Client: The target is a bacterial DUF2922 domain-containing protein: MFMVIIKWKDGTSSSMNLSIQHAPANPTEEDFKDLLTMTKAVVDTALNDGSFPGRSKKDLDTIEIITTSAN

The starting nanobody is: QVQLQESGGGLVQAGSSLRLACAATGSFFGSLDVGWYRQAPGKQRGMVAIITSDGSTKYADSVKGRFTISRDNAKNTVYLQMNSLKPEDTATYYCHAKLYWQVEGTPLPHDYWGQGTQVTVSS

In silico complex, binder last:
């Protein structure tokens, strides 16, 4: 189980839950790089669709992906 | 990024066997549904065999009993064993993988294709 953390330039954050069917228990660095690439496209679409009210791409600082379960 | 590389194609006589391999690089191999599709000139690309991430298999009627799909998760590779080859099996064979992922419960499948490998079966 993963969580996408979206950090805005004003210091606040938003989050989205992310799951992959049969995901590995210990994702590799390469797994996170691929996942981040896929997720950036989703966040871009969500910004354009107004899924984050009052936010645009100019407000975006960083996107991080974390695991939400212990190993 | 998942990248798929096919190998094992070639020119063989009818009745022969070939083993195709699809080596995956990149992420989440154990989460992929992987399959083989084929396309002959002037035809649409059609499913040959699929092996799901949990190991379930599906075959086109035209290849049942002759072809076997398998996966080796330690090698990040899916194989297609092709026995009793016929001239009708002549095609470019493509590896396909699909990753099922969800954001906020919404499914967002992602598809990957290999470059293809030629199989030619002469009579």
């Amino acid at each position: 189980m993963f969580m996408v953390i979206i950090k805005w330039k004003d210091g606040t954050s938003s989050s989205m839950n992310l799951s992959i069917q049969h995901a590995p228990a210990n994702p590799t660095e390469e797994d996170f790089k691929d996942l981040l690439t896929m997720t950036k496209a989703v966040v871009d679409t969500a910004l354009n669709d107004g899924s984050f009210p009052g936010r645009s791409k100019k407000d975006l600082d960083t996107i991080e992906i974390i695991t939400t379960s212990a190993n | 990024q998942v990248q798929l590389q096919e190998s094992g194609g070639g020119l063989v006589q009818a009745g022969s066997s070939l083993r195709l391999a699809c080596a995956a690089t990149g992420s989440f191999f154990g989460s992929l549904d992987v399959g083989w599709y084929r396309q002959a000139p002037g035809k649409q690309r059609g499913m040959v065999a699929i092996i799901t991430s949990d190991g379930s298999t599906k075959y086109a009627d035209s290849v049942k009993g002759r072809f076997t799909i398998s996966r080796d998760n330690a090698k990040n590779t899916v194989y297609l064993q092709m026995n009793s080859l016929k001239p009708e099996d002549t095609a470019t064979y493509y590896c396909h993988a699909k990753l099922y992922w969800q954001v906020e419960g919404t499914p967002l499948p992602h598809d990957y294709w290999g470059q293809g490998t030629q199989v030619t079966v002469s009579s």

Consultant: None of these binders has been made or assayed; structures and outcomes alike are computed predictions.

Client: The first trial is p.Ser53Asp + p.Tyr112Trp. What happens?

Consultant: Binder Ser53 in CDR2 grazes target His22, and Tyr112 in CDR3 grazes target Met38. The pair is predicted to bind worse than the start. No reliable binding mode emerges, and such faint contacts don't explain the loss.

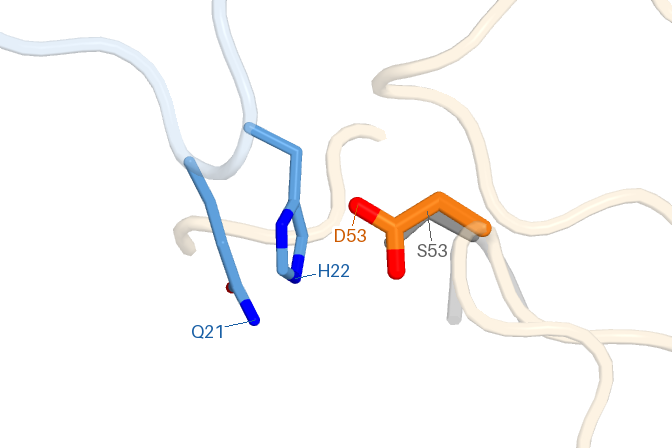
The p.Ser53Asp swap near target Gln21 and His22, with the old side chain gray, the new one orange and target residues blue. The close-ups each come from a single predicted structure, whose polar contacts are dashed; the discussion ignores those that don't recur across predictions.

Client: And p.Val103Met + p.Glu104Met?

Consultant: In CDR3, Val103 rests on target Met16 and Val42, while Glu104 lies against Met16 and Asn17, hydrogen-bonding to the latter. The swaps are predicted to be tolerated without gain, so the start remains the current lead. Met103 adds target Leu18. Met104 keeps Met16 and the backbone pairing with Asn17, but loses its other Asn17 contacts. Gains and losses may cancel.

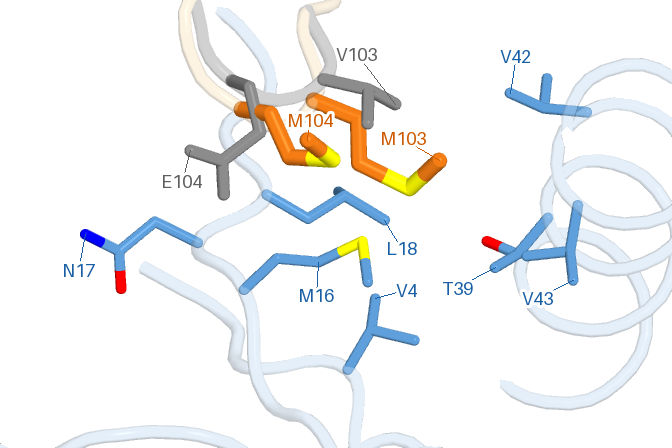
The p.Val103Met + p.Glu104Met swaps beside target Met16, Asn17, Leu18 and Val42.

Client: What about p.Gly26Ala + p.Ser31Ile, in CDR1?

Consultant: Gly26 skims target Glu30, and Ser31 hydrogen-bonds to the target backbone at Gln21 and His22. The calculation disfavors the pair and yields no dependable complex. Isoleucine lacks a hydroxyl for those bonds, which may contribute.

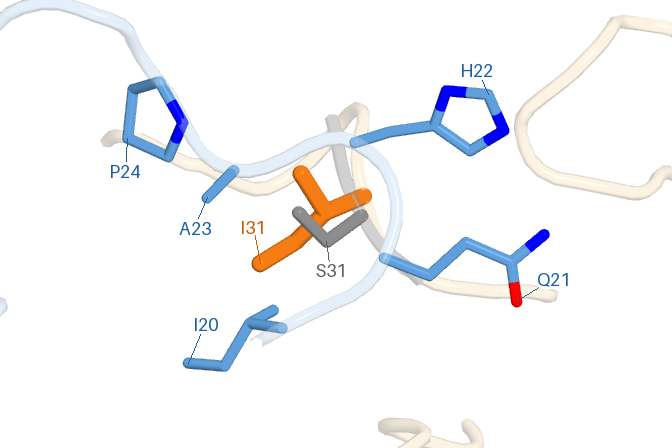
The p.Ser31Ile swap near target Gln21 and His22.

Client: How does p.Ser27Lys + p.Val103Gln fare?

Consultant: Binder Ser27 hydrogen-bonds to target Asp31 and touches Asp34; Val103 sits on target Met16 and Val42. This is predicted to be severely damaging, with the binder's placement uncertain. Lysine may fit poorly despite the nearby acids, or polar glutamine may not suit valine's greasy surroundings.

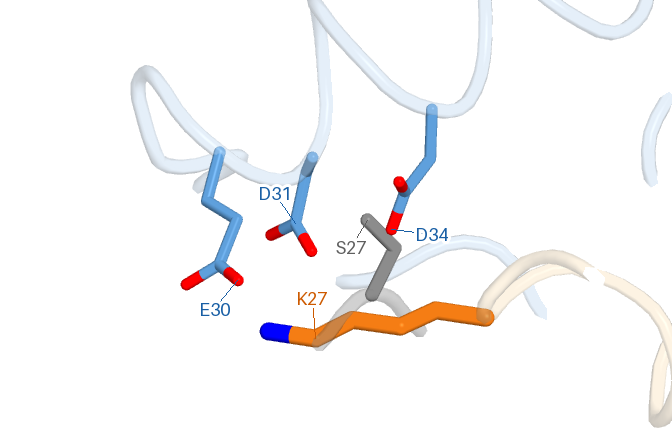
The p.Ser27Lys swap beside target Glu30, Asp31 and Asp34.

Client: And p.Ser31Pro + p.Glu104Met?

Consultant: Ser31 bonds to the backbone of target Gln21 and His22, and Glu104 pairs with target Asn17. The variant is predicted to bind far worse and has no trustworthy geometry. Since Met104 is tolerated alongside Met103, suspicion falls on proline, which removes the hydroxyl and constrains the loop.

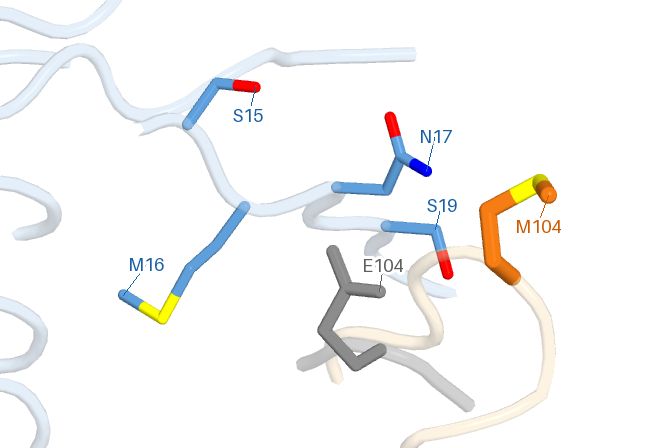
The p.Glu104Met swap near target Met16 and Asn17.

Client: What does p.Ser27Asn + p.Gly30Asn do?

Consultant: Ser27 contacts target Asp31 and Asp34, while Gly30 just reaches target His22. The combination is predicted to be damaging. Its contacts are unresolved, but larger side chains might disturb how CDR1 settles.

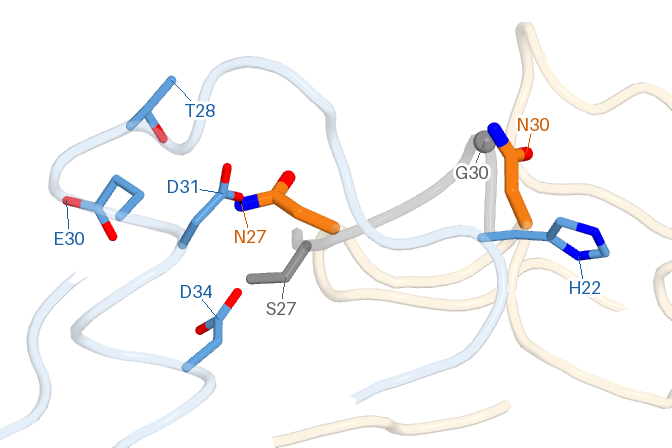
The p.Ser27Asn + p.Gly30Asn swaps near target His22, Asp31 and Asp34.

Client: How about p.Leu99Ile + p.Tyr112Gly?

Consultant: Binder Leu99 leans on target Met38, which Tyr112 only brushes. This trial is disfavored by the calculation, with no convincing placement. Isoleucine's different branching could spoil the fit, or glycine could loosen the base of CDR3.

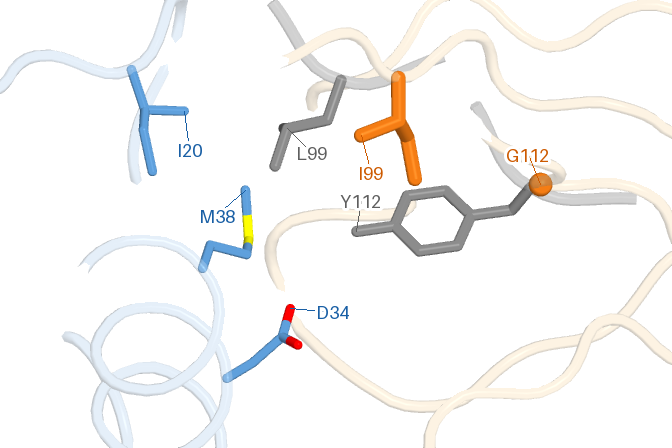
The p.Leu99Ile + p.Tyr112Gly swaps around target Ile20, Asp34 and Met38.

Client: And p.Ser31Lys + p.Trp101Val?

Consultant: Ser31 bonds to the target's Gln21–His22 loop, and Trp101 covers target Leu18, Ile20, Met38 and Val42, a hydrophobic patch spanning strand and helix. Predicted binding is worse. Without a reliable structure, I can't separate losing serine's bonds from losing tryptophan's bulk.

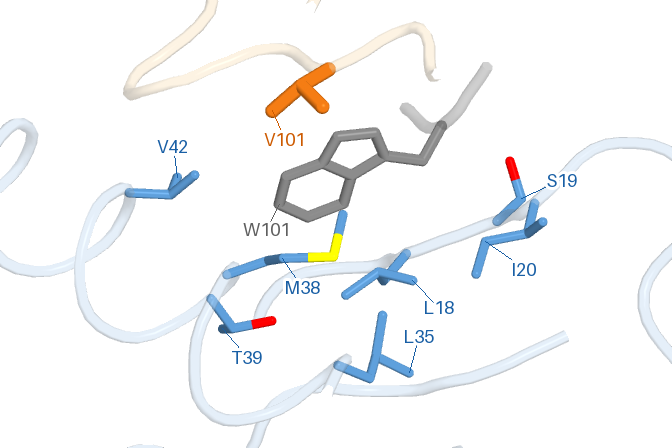
The p.Trp101Val swap among target Leu18, Ile20, Met38 and Val42.

Client: What about p.Gly30Pro + p.His110Val?

Consultant: Gly30 has only a glancing contact with target His22, as His110 does with target Met38. The pair is predicted to be advantageous and becomes the current lead. Pro30 rests against His22 and hydrogen-bonds to it through its own backbone, while Val110 meets target Val42. CDR3 also changes partners along the target strand: binder Tyr100 pairs with Ser19, Gln102 with Asn17, and Glu104 with Ser15. Proline may steady CDR1 and valine may add hydrophobic burial, but neither effect is isolated.

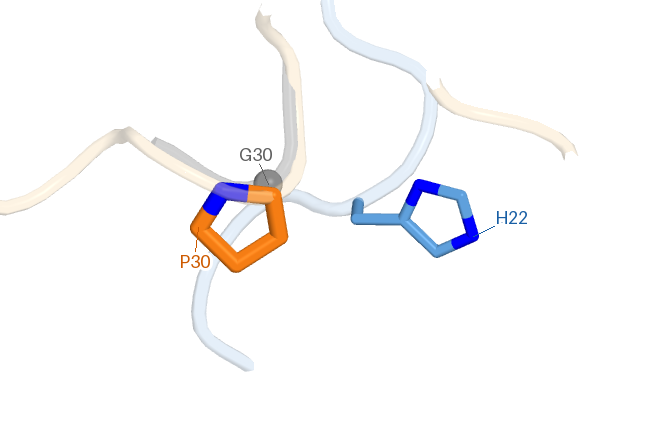
The p.Gly30Pro swap beside target His22.

Client: From there, what does p.Gln102Tyr + p.Leu108Tyr do?

Consultant: Gln102 pairs backbones with target Asn17, and Leu108 touches target Ala46. The variant is predicted to bind worse. Tyr102 pairs with target Ser19 instead, Tyr108 merely skims target Thr45 and Asp49, and binder Ser27 loses some contact with Asp31 and Asp34. Perhaps the added rings cannot settle well in this version of CDR3.

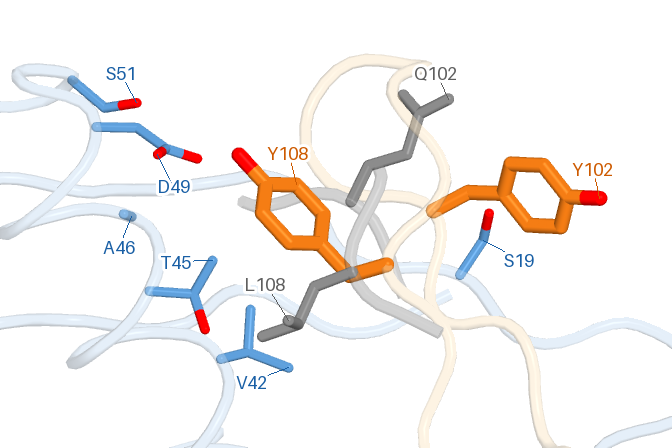
The p.Gln102Tyr + p.Leu108Tyr swaps near target Ser19, Thr45, Ala46 and Asp49.

Client: And p.Pro30Ala + p.Glu104Met?

Consultant: Pro30 holds target His22, while Glu104 touches target Ser14 and bonds to Ser15. The calculation disfavors this pair. The binder shifts, Ala30 scarcely reaches His22, and Met104 moves to target Met16 and Asn17. That fits a useful role for proline, though methionine could share the blame.

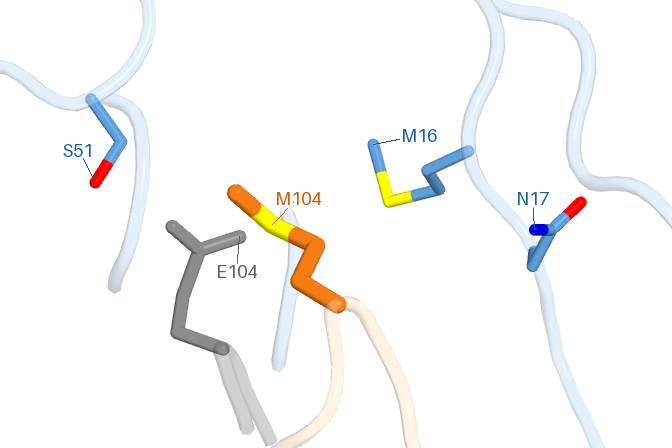
The p.Glu104Met swap beside target Met16, Asn17 and Ser51.

Client: How does p.Trp101Val + p.Gln102Tyr turn out?

Consultant: In the current lead, Trp101 spreads from target Met16, Asn17 and Leu18 to Leu35, Met38, Thr39 and Val42; Gln102 pairs with Asn17. The swaps are predicted to be tolerated, about level with the current lead, and aren't kept. The binder repositions, with Val101 on target Leu18 and Ile20 and Tyr102 paired with Ser19. Renewed hydrogen bonds from binder Ser31 may help offset the smaller footprint.

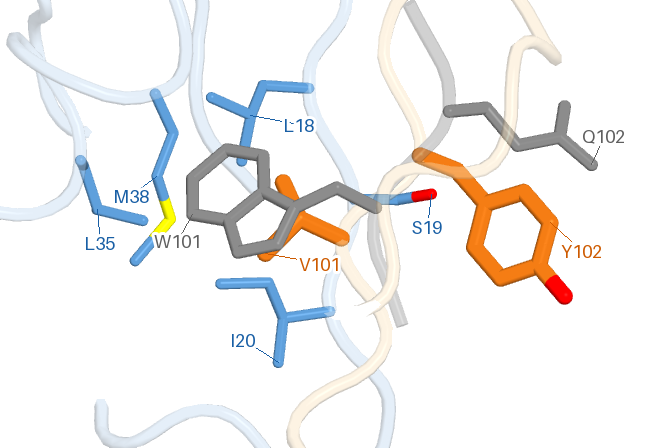
The p.Trp101Val + p.Gln102Tyr swaps along target Leu18, Ser19 and Ile20.

Client: What about p.Ser27His + p.Leu108Phe?

Consultant: Ser27 hydrogen-bonds to target Asp31 and Asp34, and Leu108 lies on target Ala46. This is predicted to be highly damaging, leaving no credible complex. Every larger residue tried at 27 accompanies a loss, suggesting limited room, although each comes with another swap.

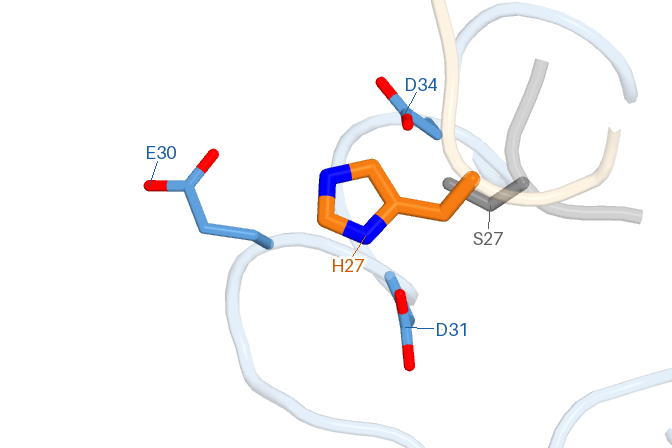
The p.Ser27His swap near target Glu30, Asp31 and Asp34.

Client: And p.Phe28Ser + p.Glu104Leu?

Consultant: Binder Phe28 nestles among target Phe2, Ile20, Pro24, Leu35 and Met38; Glu104 bonds to target Ser15. The calculation strongly disfavors the variant and cannot place it reliably. Small, polar serine probably leaves that hydrophobic site unfilled, though leucine may also cost something.

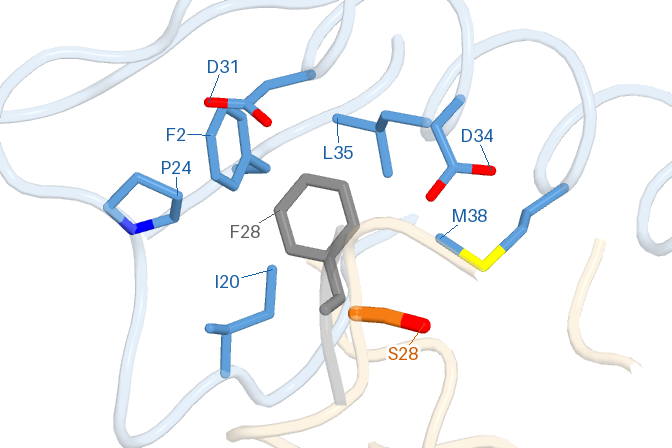
The p.Phe28Ser swap among target Phe2, Ile20, Pro24, Leu35 and Met38.

Client: What happens with p.Tyr100Lys + p.Trp101His?

Consultant: Tyr100 pairs backbones with target Ser19, and Trp101 covers the patch around target Leu18 and Val42. Predicted binding is far worse, and the new contacts are uncertain. Histidine may be too polar for that patch, and lysine might unsettle the loop.

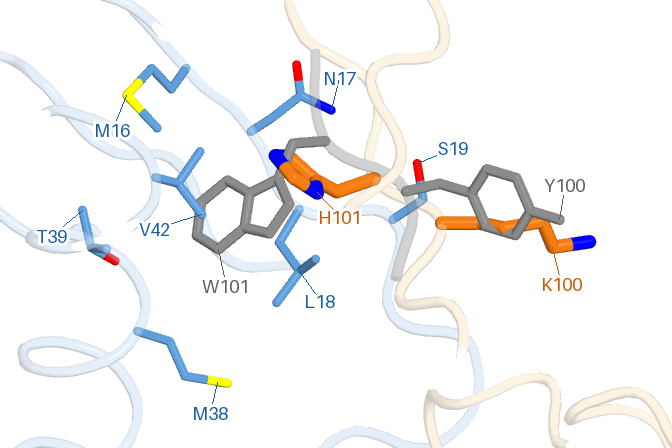
The p.Tyr100Lys + p.Trp101His swaps near target Leu18, Ser19, Met38 and Val42.

Client: And p.Trp101Val + p.Leu108Tyr?

Consultant: Trp101 bridges the target's strand and helix, while Leu108 touches target Ala46. The pair is predicted to bind far better and becomes the current lead. Val101 fits against target Leu18, Ile20 and Val42, and Tyr108 lies along Val42, Thr45 and Ala46. Binder Phe28 gains target Ala23 and Asp34 but loses Phe2. Neither swap brings a gain when paired with Tyr102, so they may cooperate: compact valine could let the tyrosine ring settle onto the helix.

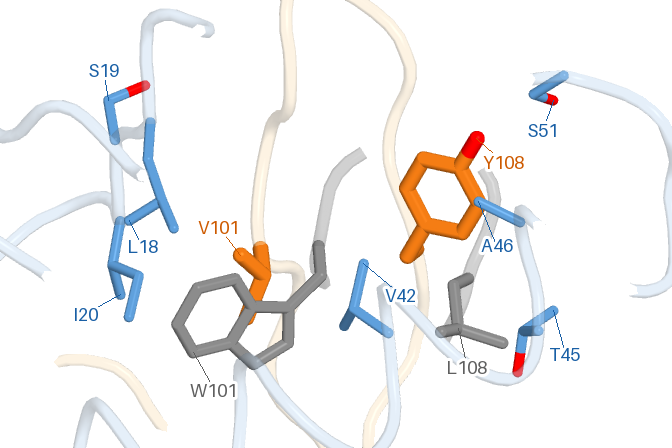
The p.Trp101Val + p.Leu108Tyr swaps against target Leu18, Ile20, Val42, Thr45 and Ala46.

Client: How about p.Val101Leu + p.Val103Thr?

Consultant: Val101 contacts target Leu18, Ile20 and Val42, and Val103 rests on target Met16. The change is predicted to be very damaging. Leu101 adds target Met38 and Thr103 bonds to the backbone of target Asn17, but binder Glu104 loses its Met16 contact and its backbone pairing with Asn17. The new contacts may come at the expense of strand alignment.

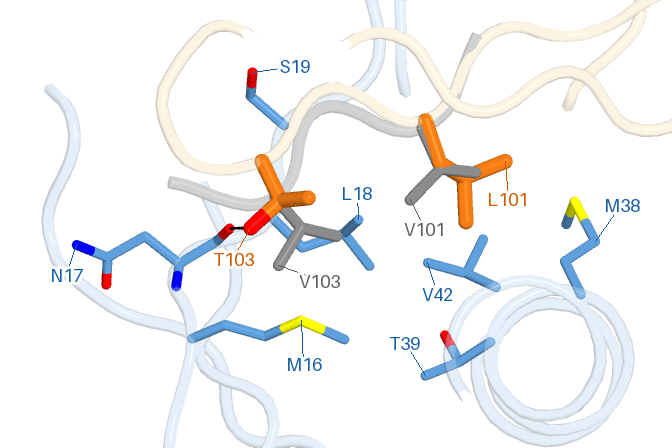
The p.Val101Leu + p.Val103Thr swaps beside target Met16, Asn17, Leu18 and Met38.

Client: And p.Glu104Pro + p.Tyr108Ser?

Consultant: Glu104 touches target Met16 and bonds to both backbone and side chain of Asn17; Tyr108 covers target Val42, Thr45 and Ala46. This trial is heavily disfavored by the calculation, with no dependable structure. Proline lacks the backbone NH used in strand pairing, and serine cannot replace a ring's surface, so either could be responsible.

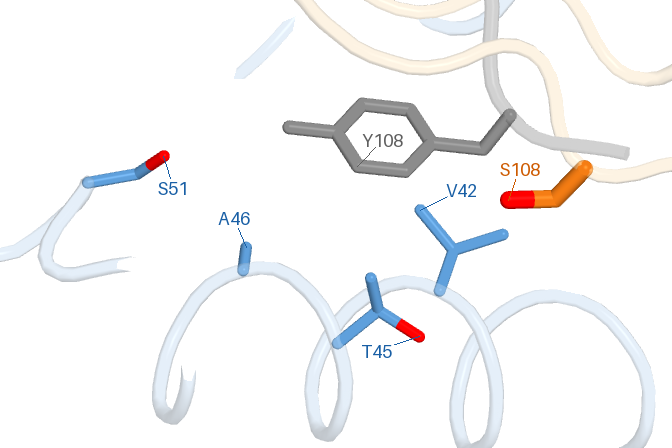
The p.Tyr108Ser swap near target Val42, Thr45 and Ala46.

Client: Which design is best overall?

Consultant: The one carrying p.Gly30Pro + p.Trp101Val + p.Leu108Tyr + p.His110Val, predicted to bind far better than the start, with a confidently modelled interface: QVQLQESGGGLVQAGSSLRLACAATGSFFPSLDVGWYRQAPGKQRGMVAIITSDGSTKYADSVKGRFTISRDNAKNTVYLQMNSLKPEDTATYYCHAKLYVQVEGTPYPVDYWGQGTQVTVSS

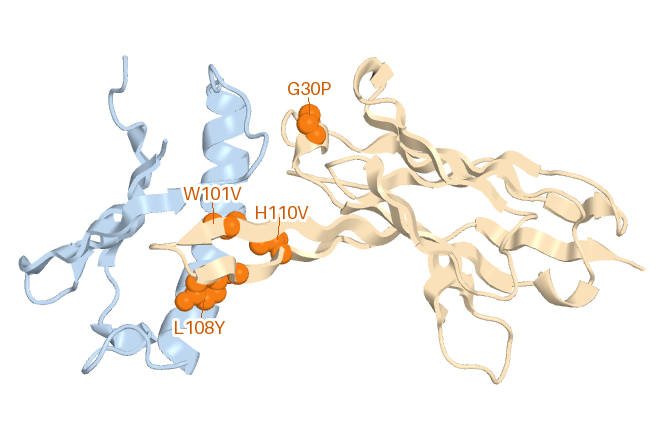
The final complex, with the target pale blue, the binder pale orange and side chains that differ from the start as orange spheres.

Client: So what does this target want from a binder?

Consultant: In CDR1, the predictions favor small, polar Ser27 beside target Asp31, aromatic Phe28 among target Ile20, Pro24, Leu35 and Met38, and Pro30 followed by a Ser31 that bonds to the target's Gln21–His22 backbone.

In CDR3, they favor backbone pairing of Gln102 and Glu104 with target Ser19 and Asn17, surrounded by fitted hydrophobic contacts: Leu99 on target Met38, Val103 on target Met16, and compact Val101 on target Leu18, Ile20 and Val42, together with aromatic Tyr108 along the helix. Val110 is carried along without a notable final contact.

They disfavor designs that enlarge binder position 27, replace Ser31, strip the rings from 28 or 108, put polar residues at 101 or 103, or place proline at 104. Because the swaps come in pairs, each of these single-position preferences is an inference.